Client: The site on this Rap1a immunity protein domain-containing protein from Acetobacter mixes greasy side chains with charged and polar ones. How does a minibinder cover the first kind without stranding the second away from water?

The target is: MKRLALFCLTGALASPLADPTLFHEQARAQRITPMQTDSFARICSRPTGHSLCDAYLSGLADGATLSKLNSNAAGDTGAVAAFCVPVSETTASIRDKVLIWLKAHTDALSHPVGESIFKALHDTYPCGAKP

The starting binder is: MLSFKEVMEEMEKVLGKDDERLKLLNKKLEKFRKENKTSDDNEVLIEFLIFYVEGMFYGLGDMDKFEELYERLKKKLK

Backbone model:
């Protein structure tokens, strides 16, 4: 619990990200932009957007996995994974469950997508007995 | 606009050619091309790459590298 909170919250998401507001301004009207959660939800809801939706979800999961491996190598072997997706899970199921989470948390729709999806995965795929 | 090759070149400059994140990205892109043979359009591949990379850097918590990549790509768009 303590390592997870430190692991997830120690300035990586709130401060050194160069402020999501600043990044949003830089990326305004460009093809490469930080995504808002409502835009992500619309993309994920359409069959034509499924491959892009799955790309983001795969990236987030892969990045979180690499981050945990990096923490272990740096000597923090007590680090807890942010979420634990079963090997039997499918990308379509993950996408559908994330959409369900977003419908239940409409206050997240105006937030940056990374914050919302990370929390959705954390809530949907808890690590039970500490992986 | 940006070609797939141009984006991958900038990724390599930011990450280094032996970086595990770059290796993982290449594996995912190979799989994507195989599964989406009708997705030969560079714009579709570039959109996939951008979505994956945005998620990846957020999951890593390494937004300094993400910002560096974005600045490089913006320069090439000009």
């Amino acid at each position: 619990m303590k390592r997870l909170a430190l692991f997830c919250l120690t300035g990586a998401l709130a401060s050194p990200l160069a402020d999501p507001t600043l990044f949003h301004e830089q990326a305004r009207a460009q093809r490469i932009t930080p995504m808002q959660t409502d835009s992500f939800a619309r993309i994920c809801s359409r069959p034509t957007g499924h491959s892009l939706c799955d790309a983001y979800l795969s990236g987030l999961a892969d990045g979180a996995t690499l981050s945990k491996l990096n923490s272990n190598a740096a000597g923090d072997t007590g680090a807890v994974a942010a979420f634990c997706v079963p090997v039997s899970e499918t990308t379509a199921s993950i996408r559908d469950k994330v959409l369900i989470w977003l419908k239940a948390h409409t206050d997240a729709l105006s937030h940056p997508v990374g914050e919302s999806i990370f929390k959705a995965l954390h809530d949907t795929y808890p690590c039970g007995a500490k992986p | 606009m940006l070609s797939f090759k141009e984006v991958m070149e900038e990724m390599e400059k930011v990450l280094g050619k032996d970086d595990e994140r770059l290796k993982l990205l290449n594996k995912k892109l190979e799989k994507f091309r195989k599964e989406n043979k009708t997705s030969d359009d560079n714009e579709v591949l570039i959109e996939f790459l951008i979505f994956y990379v945005e998620g990846m850097f957020y999951g890593l918590g390494d937004m300094d590298k993400f910002e560096e990549l974005y600045e490089r790509l913006k320069k090439k768009l000009k």

Consultant: It begins mainly with its third helix, laying F51, Y52 and Y58 against the target, while its K28 forms a salt bridge with the target's D62. Every structure and every gain, loss or tie here is a computational estimate, not a measurement. Each mutant is compared with the template, the best design up to that point.

Client: Is the E71D mutant predicted to bind more strongly or more weakly than the template?

Consultant: Neither, about on par. On the binder's fourth helix, neither acid holds a steady contact with the target, so shortening it probably matters little. The template stays.

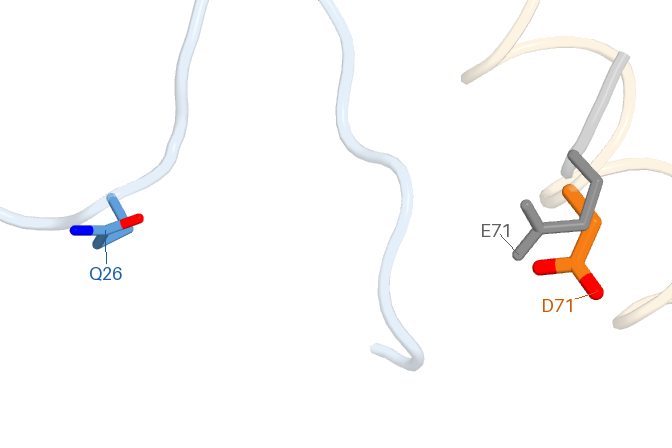
E71D near the target's Q26, with the old side chain gray, the new one orange and target residues blue. These views use one predicted model apiece and draw its polar contacts as dashes; the discussion ignores those that don't recur across predictions.

Client: What's the predicted effect of R21Y?

Consultant: Neutral. Arginine and tyrosine both rest against the target's L66 from the binder's second helix. New hydrogen bonds appear elsewhere, but bring no net advantage, and arginine stays.

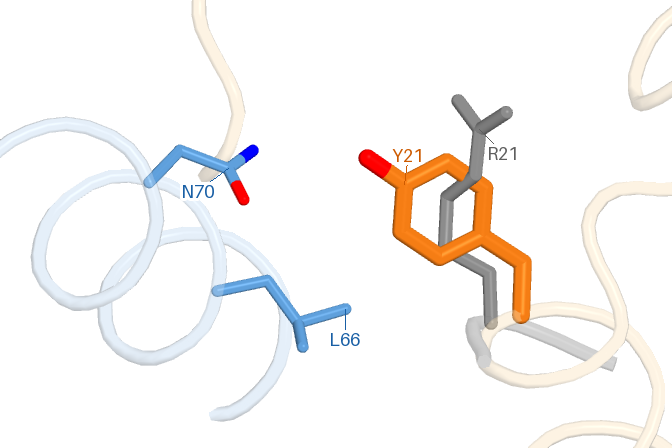
R21Y with the target's L66 and N70.

Client: Does Y58L gain or lose affinity?

Consultant: Neither; predicted affinity is conserved. The third-helix tyrosine lies against the target's L60, G114, E115 and F118. Leucine keeps L60 and G114 and trades the others for Y56, suggesting that a different hydrophobic shape can serve here. The template keeps tyrosine.

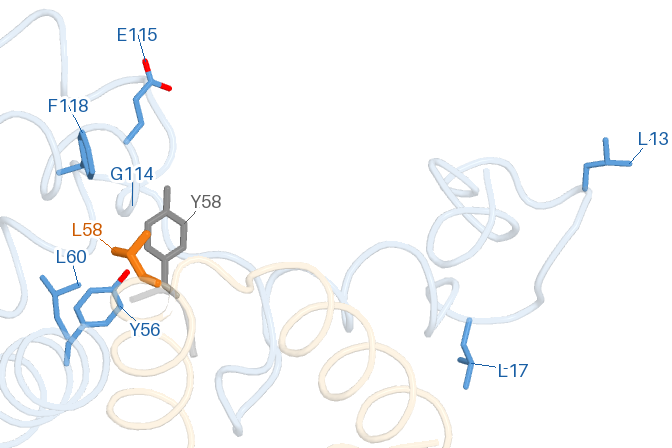
Y58L with target residues including Y56, L60, G114, E115 and F118.

Client: Does K74R damage the interface?

Consultant: No, predicted binding holds. The fourth-helix lysine has no lasting target contact. Arginine keeps the charge and reaches the target's I32, but with no evident benefit, so it is not adopted.

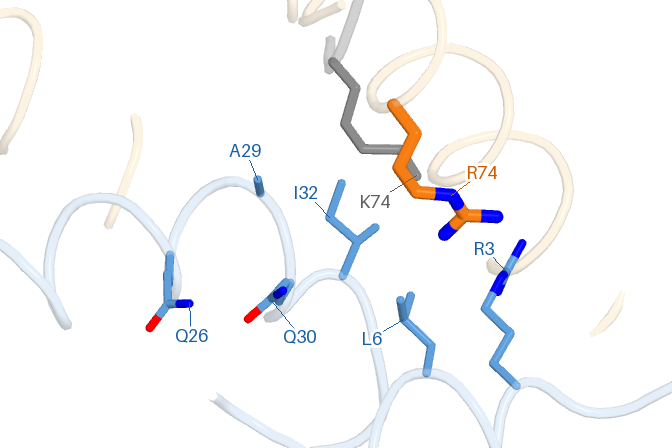
K74R with target residues including Q30 and I32.

Client: Is E47A likely to strengthen binding?

Consultant: Yes, the prediction is stronger. The third-helix glutamate sits against the target's L52, whereas alanine meets F23 as the binder shifts and its Y70 reaches the target's Q30. Removing a charge from hydrophobic surroundings plausibly helps, and alanine also suits a helix. E47A enters the template.

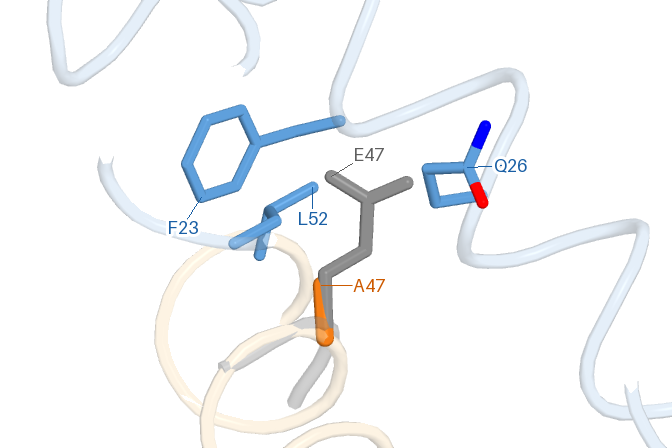
E47A with the target's F23, Q26 and L52, the old binder laid onto the new pose.

Client: Is G59A stronger or weaker than that new template?

Consultant: Stronger, by prediction. The binder's glycine only grazes the target, while alanine's methyl nestles against the target's L60, G63 and A64. It probably fills a small hollow and steadies the third helix, outweighing lost contacts with the target's D62 and F23 elsewhere. The template now carries E47A and G59A.

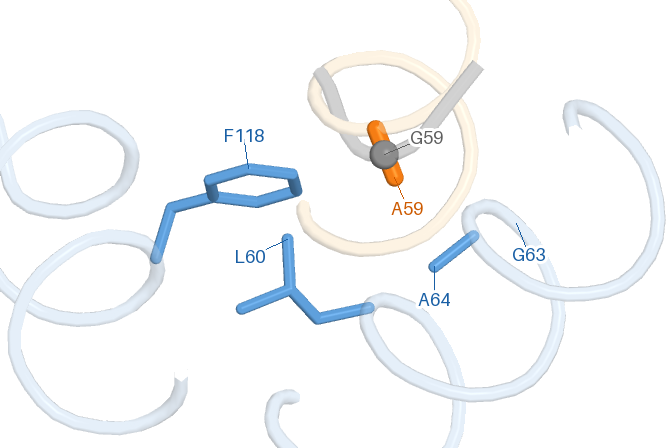
G59A with the target's L60, G63, A64 and F118.

Client: What does F48Y do to binding?

Consultant: The predicted effect is strongly negative. The third-helix phenylalanine rests on the target's small A55. Tyrosine moves to S58, G59 and D62, hydrogen bonding to D62, and the binder shifts. The hydroxyl seems to draw the ring off a better, nonpolar seat. Phenylalanine stays.

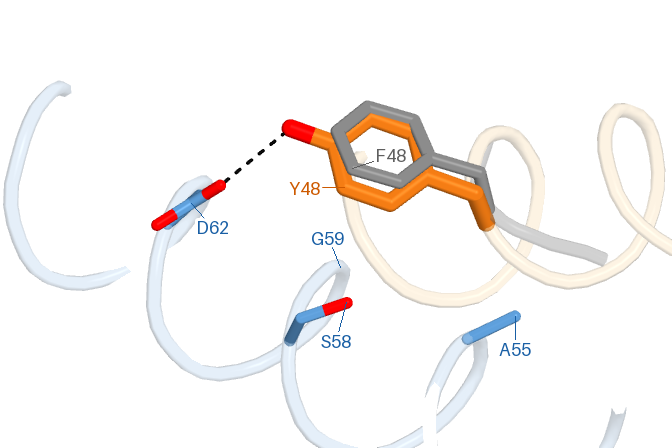
F48Y with the target's A55, S58, G59 and D62, the old binder laid onto the new pose.

Client: On the present template, does R21Y gain or lose affinity?

Consultant: It loses predicted affinity. Arginine now just brushes the target's L66; tyrosine presses on it and hydrogen bonds to N70. However, the binder moves, and its K28 loses a hydrogen bond to the target's S58. Since this mutation was neutral earlier, its cost apparently depends on the surrounding design. It is dropped.

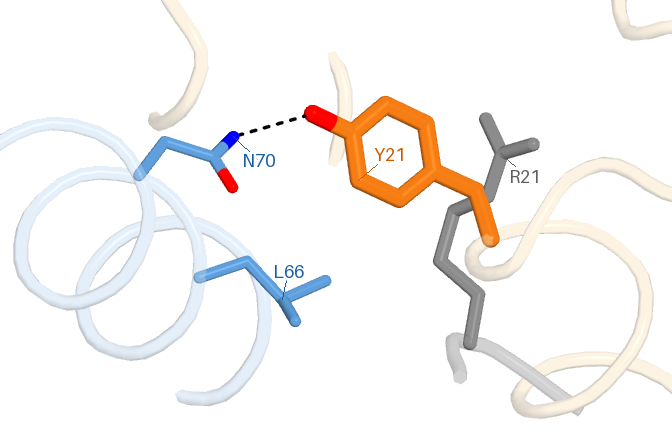
R21Y on the updated template, with the target's L66 and N70.

Client: Does I46F harm the interface?

Consultant: Yes, predicted binding suffers badly. The third-helix isoleucine leans on the target's F23, but phenylalanine finds no steady partner. The binder shifts, parting its F48 from the target's A55 and its K28 from S58. The ring probably cannot fit where the branched chain does, and isoleucine stays.

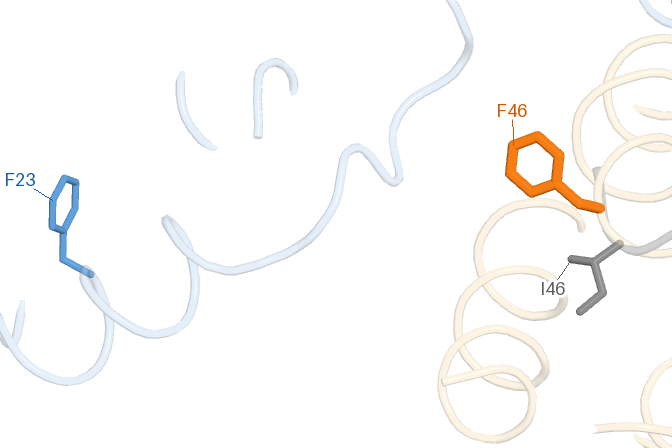
I46F with the target's F23.

Client: Is E54F likely to improve binding?

Consultant: No, it probably weakens it. The third-helix glutamate lies along the target's P34, M35 and Y56 and hydrogen bonds to the M35 backbone. Phenylalanine keeps those neighbors and adds V113 in a shifted pose, but cannot make that bond. The polar anchor seems worth more than extra greasy surface, and it is retained.

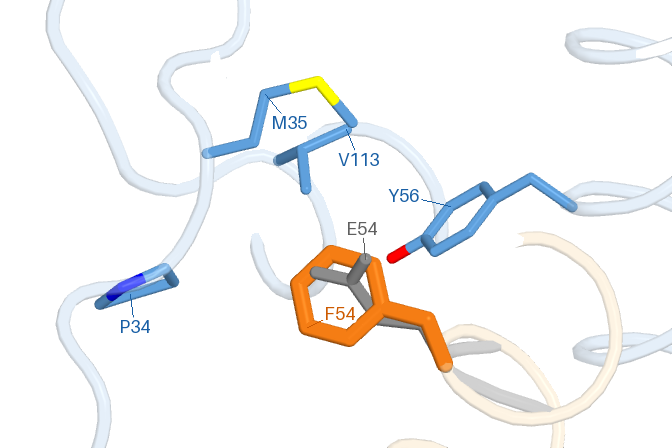
E54F with the target's P34, M35, Y56 and V113, the old binder laid onto the new pose.

Client: Is E43P a stronger or weaker binder?

Consultant: Weaker, as modelled. The third-helix glutamate touches and hydrogen bonds to the target's H24; proline makes no steady contact, and the pose changes. Proline lacks a backbone amide hydrogen and may distort the helix. The template is unchanged.

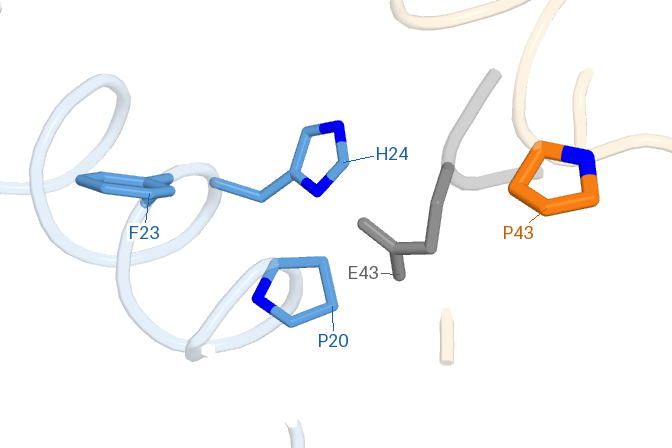
E43P with the target's P20, F23 and H24.

Client: What's the effect of A59L?

Consultant: Sharply negative in the prediction. Leucine keeps alanine's contacts with the target's L60, G63 and A64 and reaches F118. But the binder is displaced, losing its hydrogen bonds to the target's S58 and M35 and its hold on A55. The hollow apparently takes a methyl and is overfilled by leucine, so alanine stays.

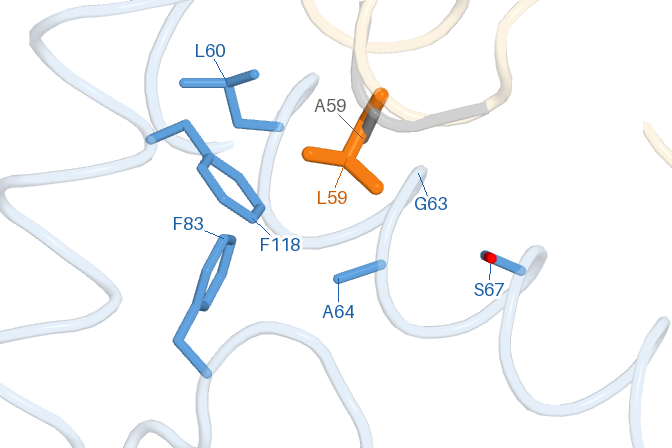
A59L with target residues including L60, G63, A64 and F118.

Client: Does K74M gain or lose affinity?

Consultant: It is predicted to lose affinity. Neither lysine nor methionine touches the target steadily, though the pose shifts, so contacts don't explain it. Arginine was tolerated on the earlier template, hinting that charge helps here. Lysine stays.

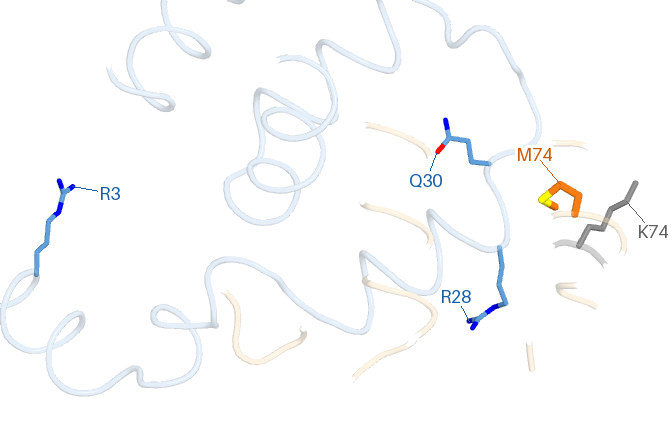
K74M with the target's R3, R28 and Q30.

Client: Does E71V damage the interface?

Consultant: No, binding likely holds. Like glutamate and aspartate, valine has no steady partner on the target. The binder's K28 loses its hydrogen bond to the target's S58, so that bond alone seems dispensable. The template stands.

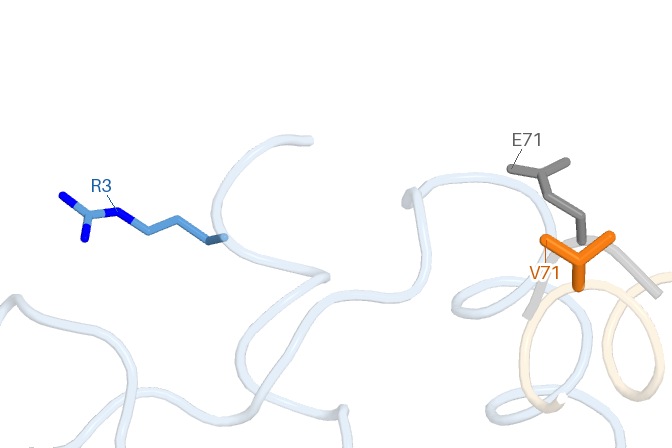
E71V near the target's R3.

Client: Is M56F likely to strengthen binding?

Consultant: No, it is predicted to weaken it. Both third-helix residues touch the target's G59 and share a backbone hydrogen bond with it. The ring also spreads over D62, G63 and L66, while the binder's bond to S58 goes. A rigid ring may crowd this surface or screen D62 from water. Methionine stays.

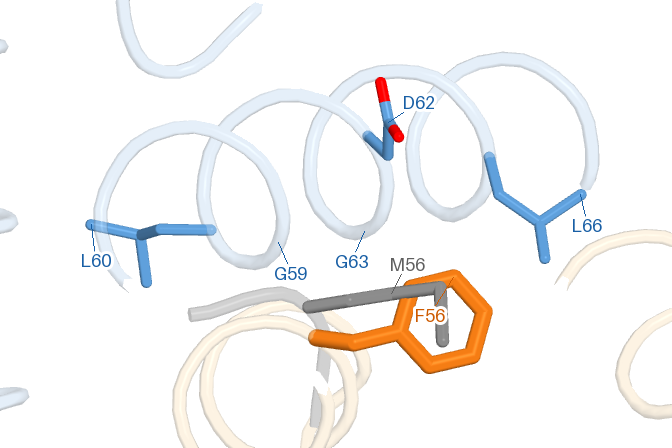
M56F with the target's G59, L60, D62, G63 and L66.

Client: Is F48H stronger or weaker than the template?

Consultant: Weaker, the predictions say. Histidine keeps phenylalanine's contact with the target's A55, adds S51 and L52, and hydrogen bonds to S51 as the binder shifts. As with tyrosine, a more polar ring gains a bond yet fares worse, suggesting a preference for nonpolar character. It is not kept.

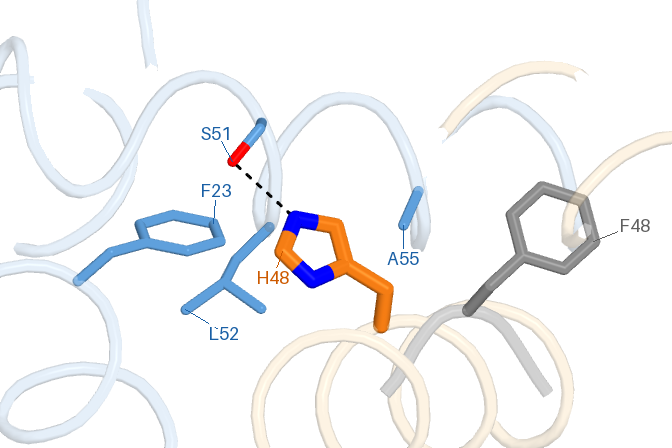
F48H with the target's F23, S51, L52 and A55, the old binder laid onto the new pose.

Client: And the effect of E43K?

Consultant: Neutral, as computed. Lysine gives up glutamate's contact and hydrogen bond with the target's H24, and the pose shifts. Proline lost these too, so its penalty more likely comes from the backbone. The template keeps glutamate.

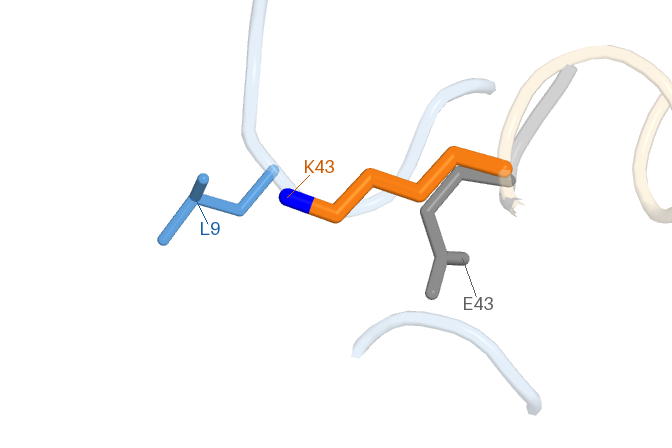
E43K near the target's L9, the old binder laid onto the new pose.

Client: Does I50A gain or lose affinity?

Consultant: It loses a great deal of predicted affinity. The third-helix isoleucine only skims the target's L9 and I32, and alanine skims Q26 and M35. Yet the binder moves, giving up its F48 contact with the target's A55 and its bond to S58. Isoleucine's bulk may support the binding geometry, and it stays.

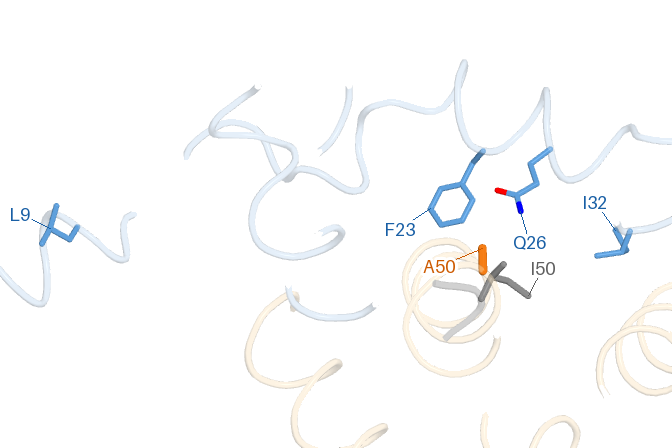
I50A with the target's L9, F23, Q26 and I32.

Client: Does I50S hurt the interface?

Consultant: Yes, binding likely suffers. Serine scarcely reaches the target's M35, and the shifted binder loses the same A55 and S58 contacts. That again points to missing bulk, though the contacts don't explain why serine costs less than alanine. Isoleucine remains.

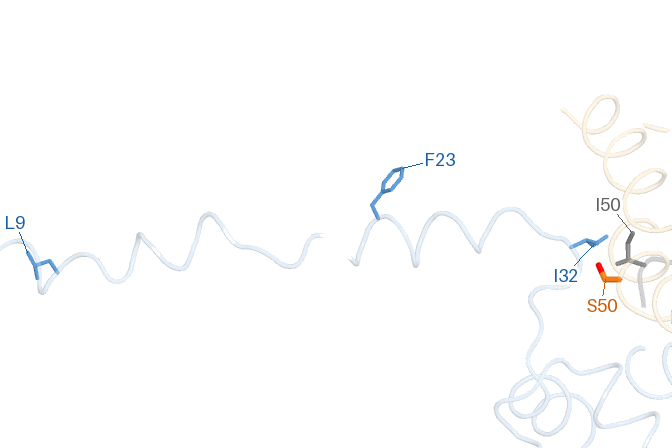
I50S with the target's L9, F23 and I32.

Client: Which design comes out best overall?

Consultant: The one with E47A and G59A. It is predicted to bind far better than the start, and its modelled interface is confident.

Its sequence is: MLSFKEVMEEMEKVLGKDDERLKLLNKKLEKFRKENKTSDDNEVLIAFLIFYVEGMFYALGDMDKFEELYERLKKKLK

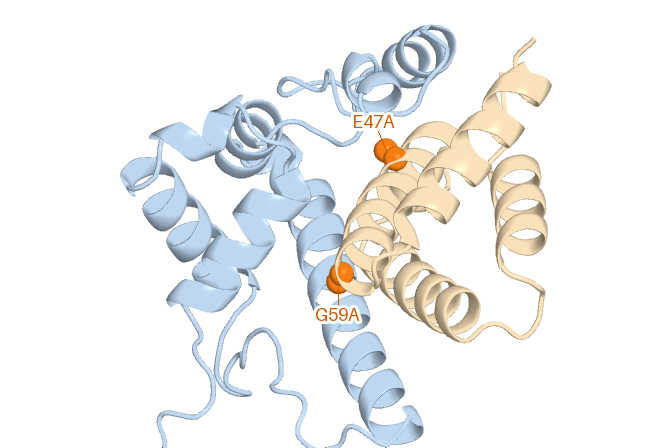
The final complex, with the target pale blue, the binder pale orange and side chains that differ from the start as orange spheres.

Client: So what does this target want from a binder?

Consultant: The predictions favor a closely fitted third helix. They prefer alanine at binder position 47, beside the target's L52, and at 59, against its L60, G63 and A64. They favor isoleucine at 46 and 50, phenylalanine at 48 over the target's A55, methionine at 56, and glutamate at 54 to bond with the target's M35 backbone. Position 58 accepts tyrosine or leucine.

The binder's F51 covers a hydrophobic patch, and its Y52 and K28 engage the target's D62, though none was varied. Position 71 is tolerant, and 43 accepts either charge.

The predictions disfavor leucine at 59, phenylalanine at 46, 54 or 56, polar rings at 48, small residues at 50, proline at 43 and, on the improved template, tyrosine at 21 or methionine at 74. Extra contacts often accompany weaker predicted binding here, so judge each side chain by how the whole interface fits around it.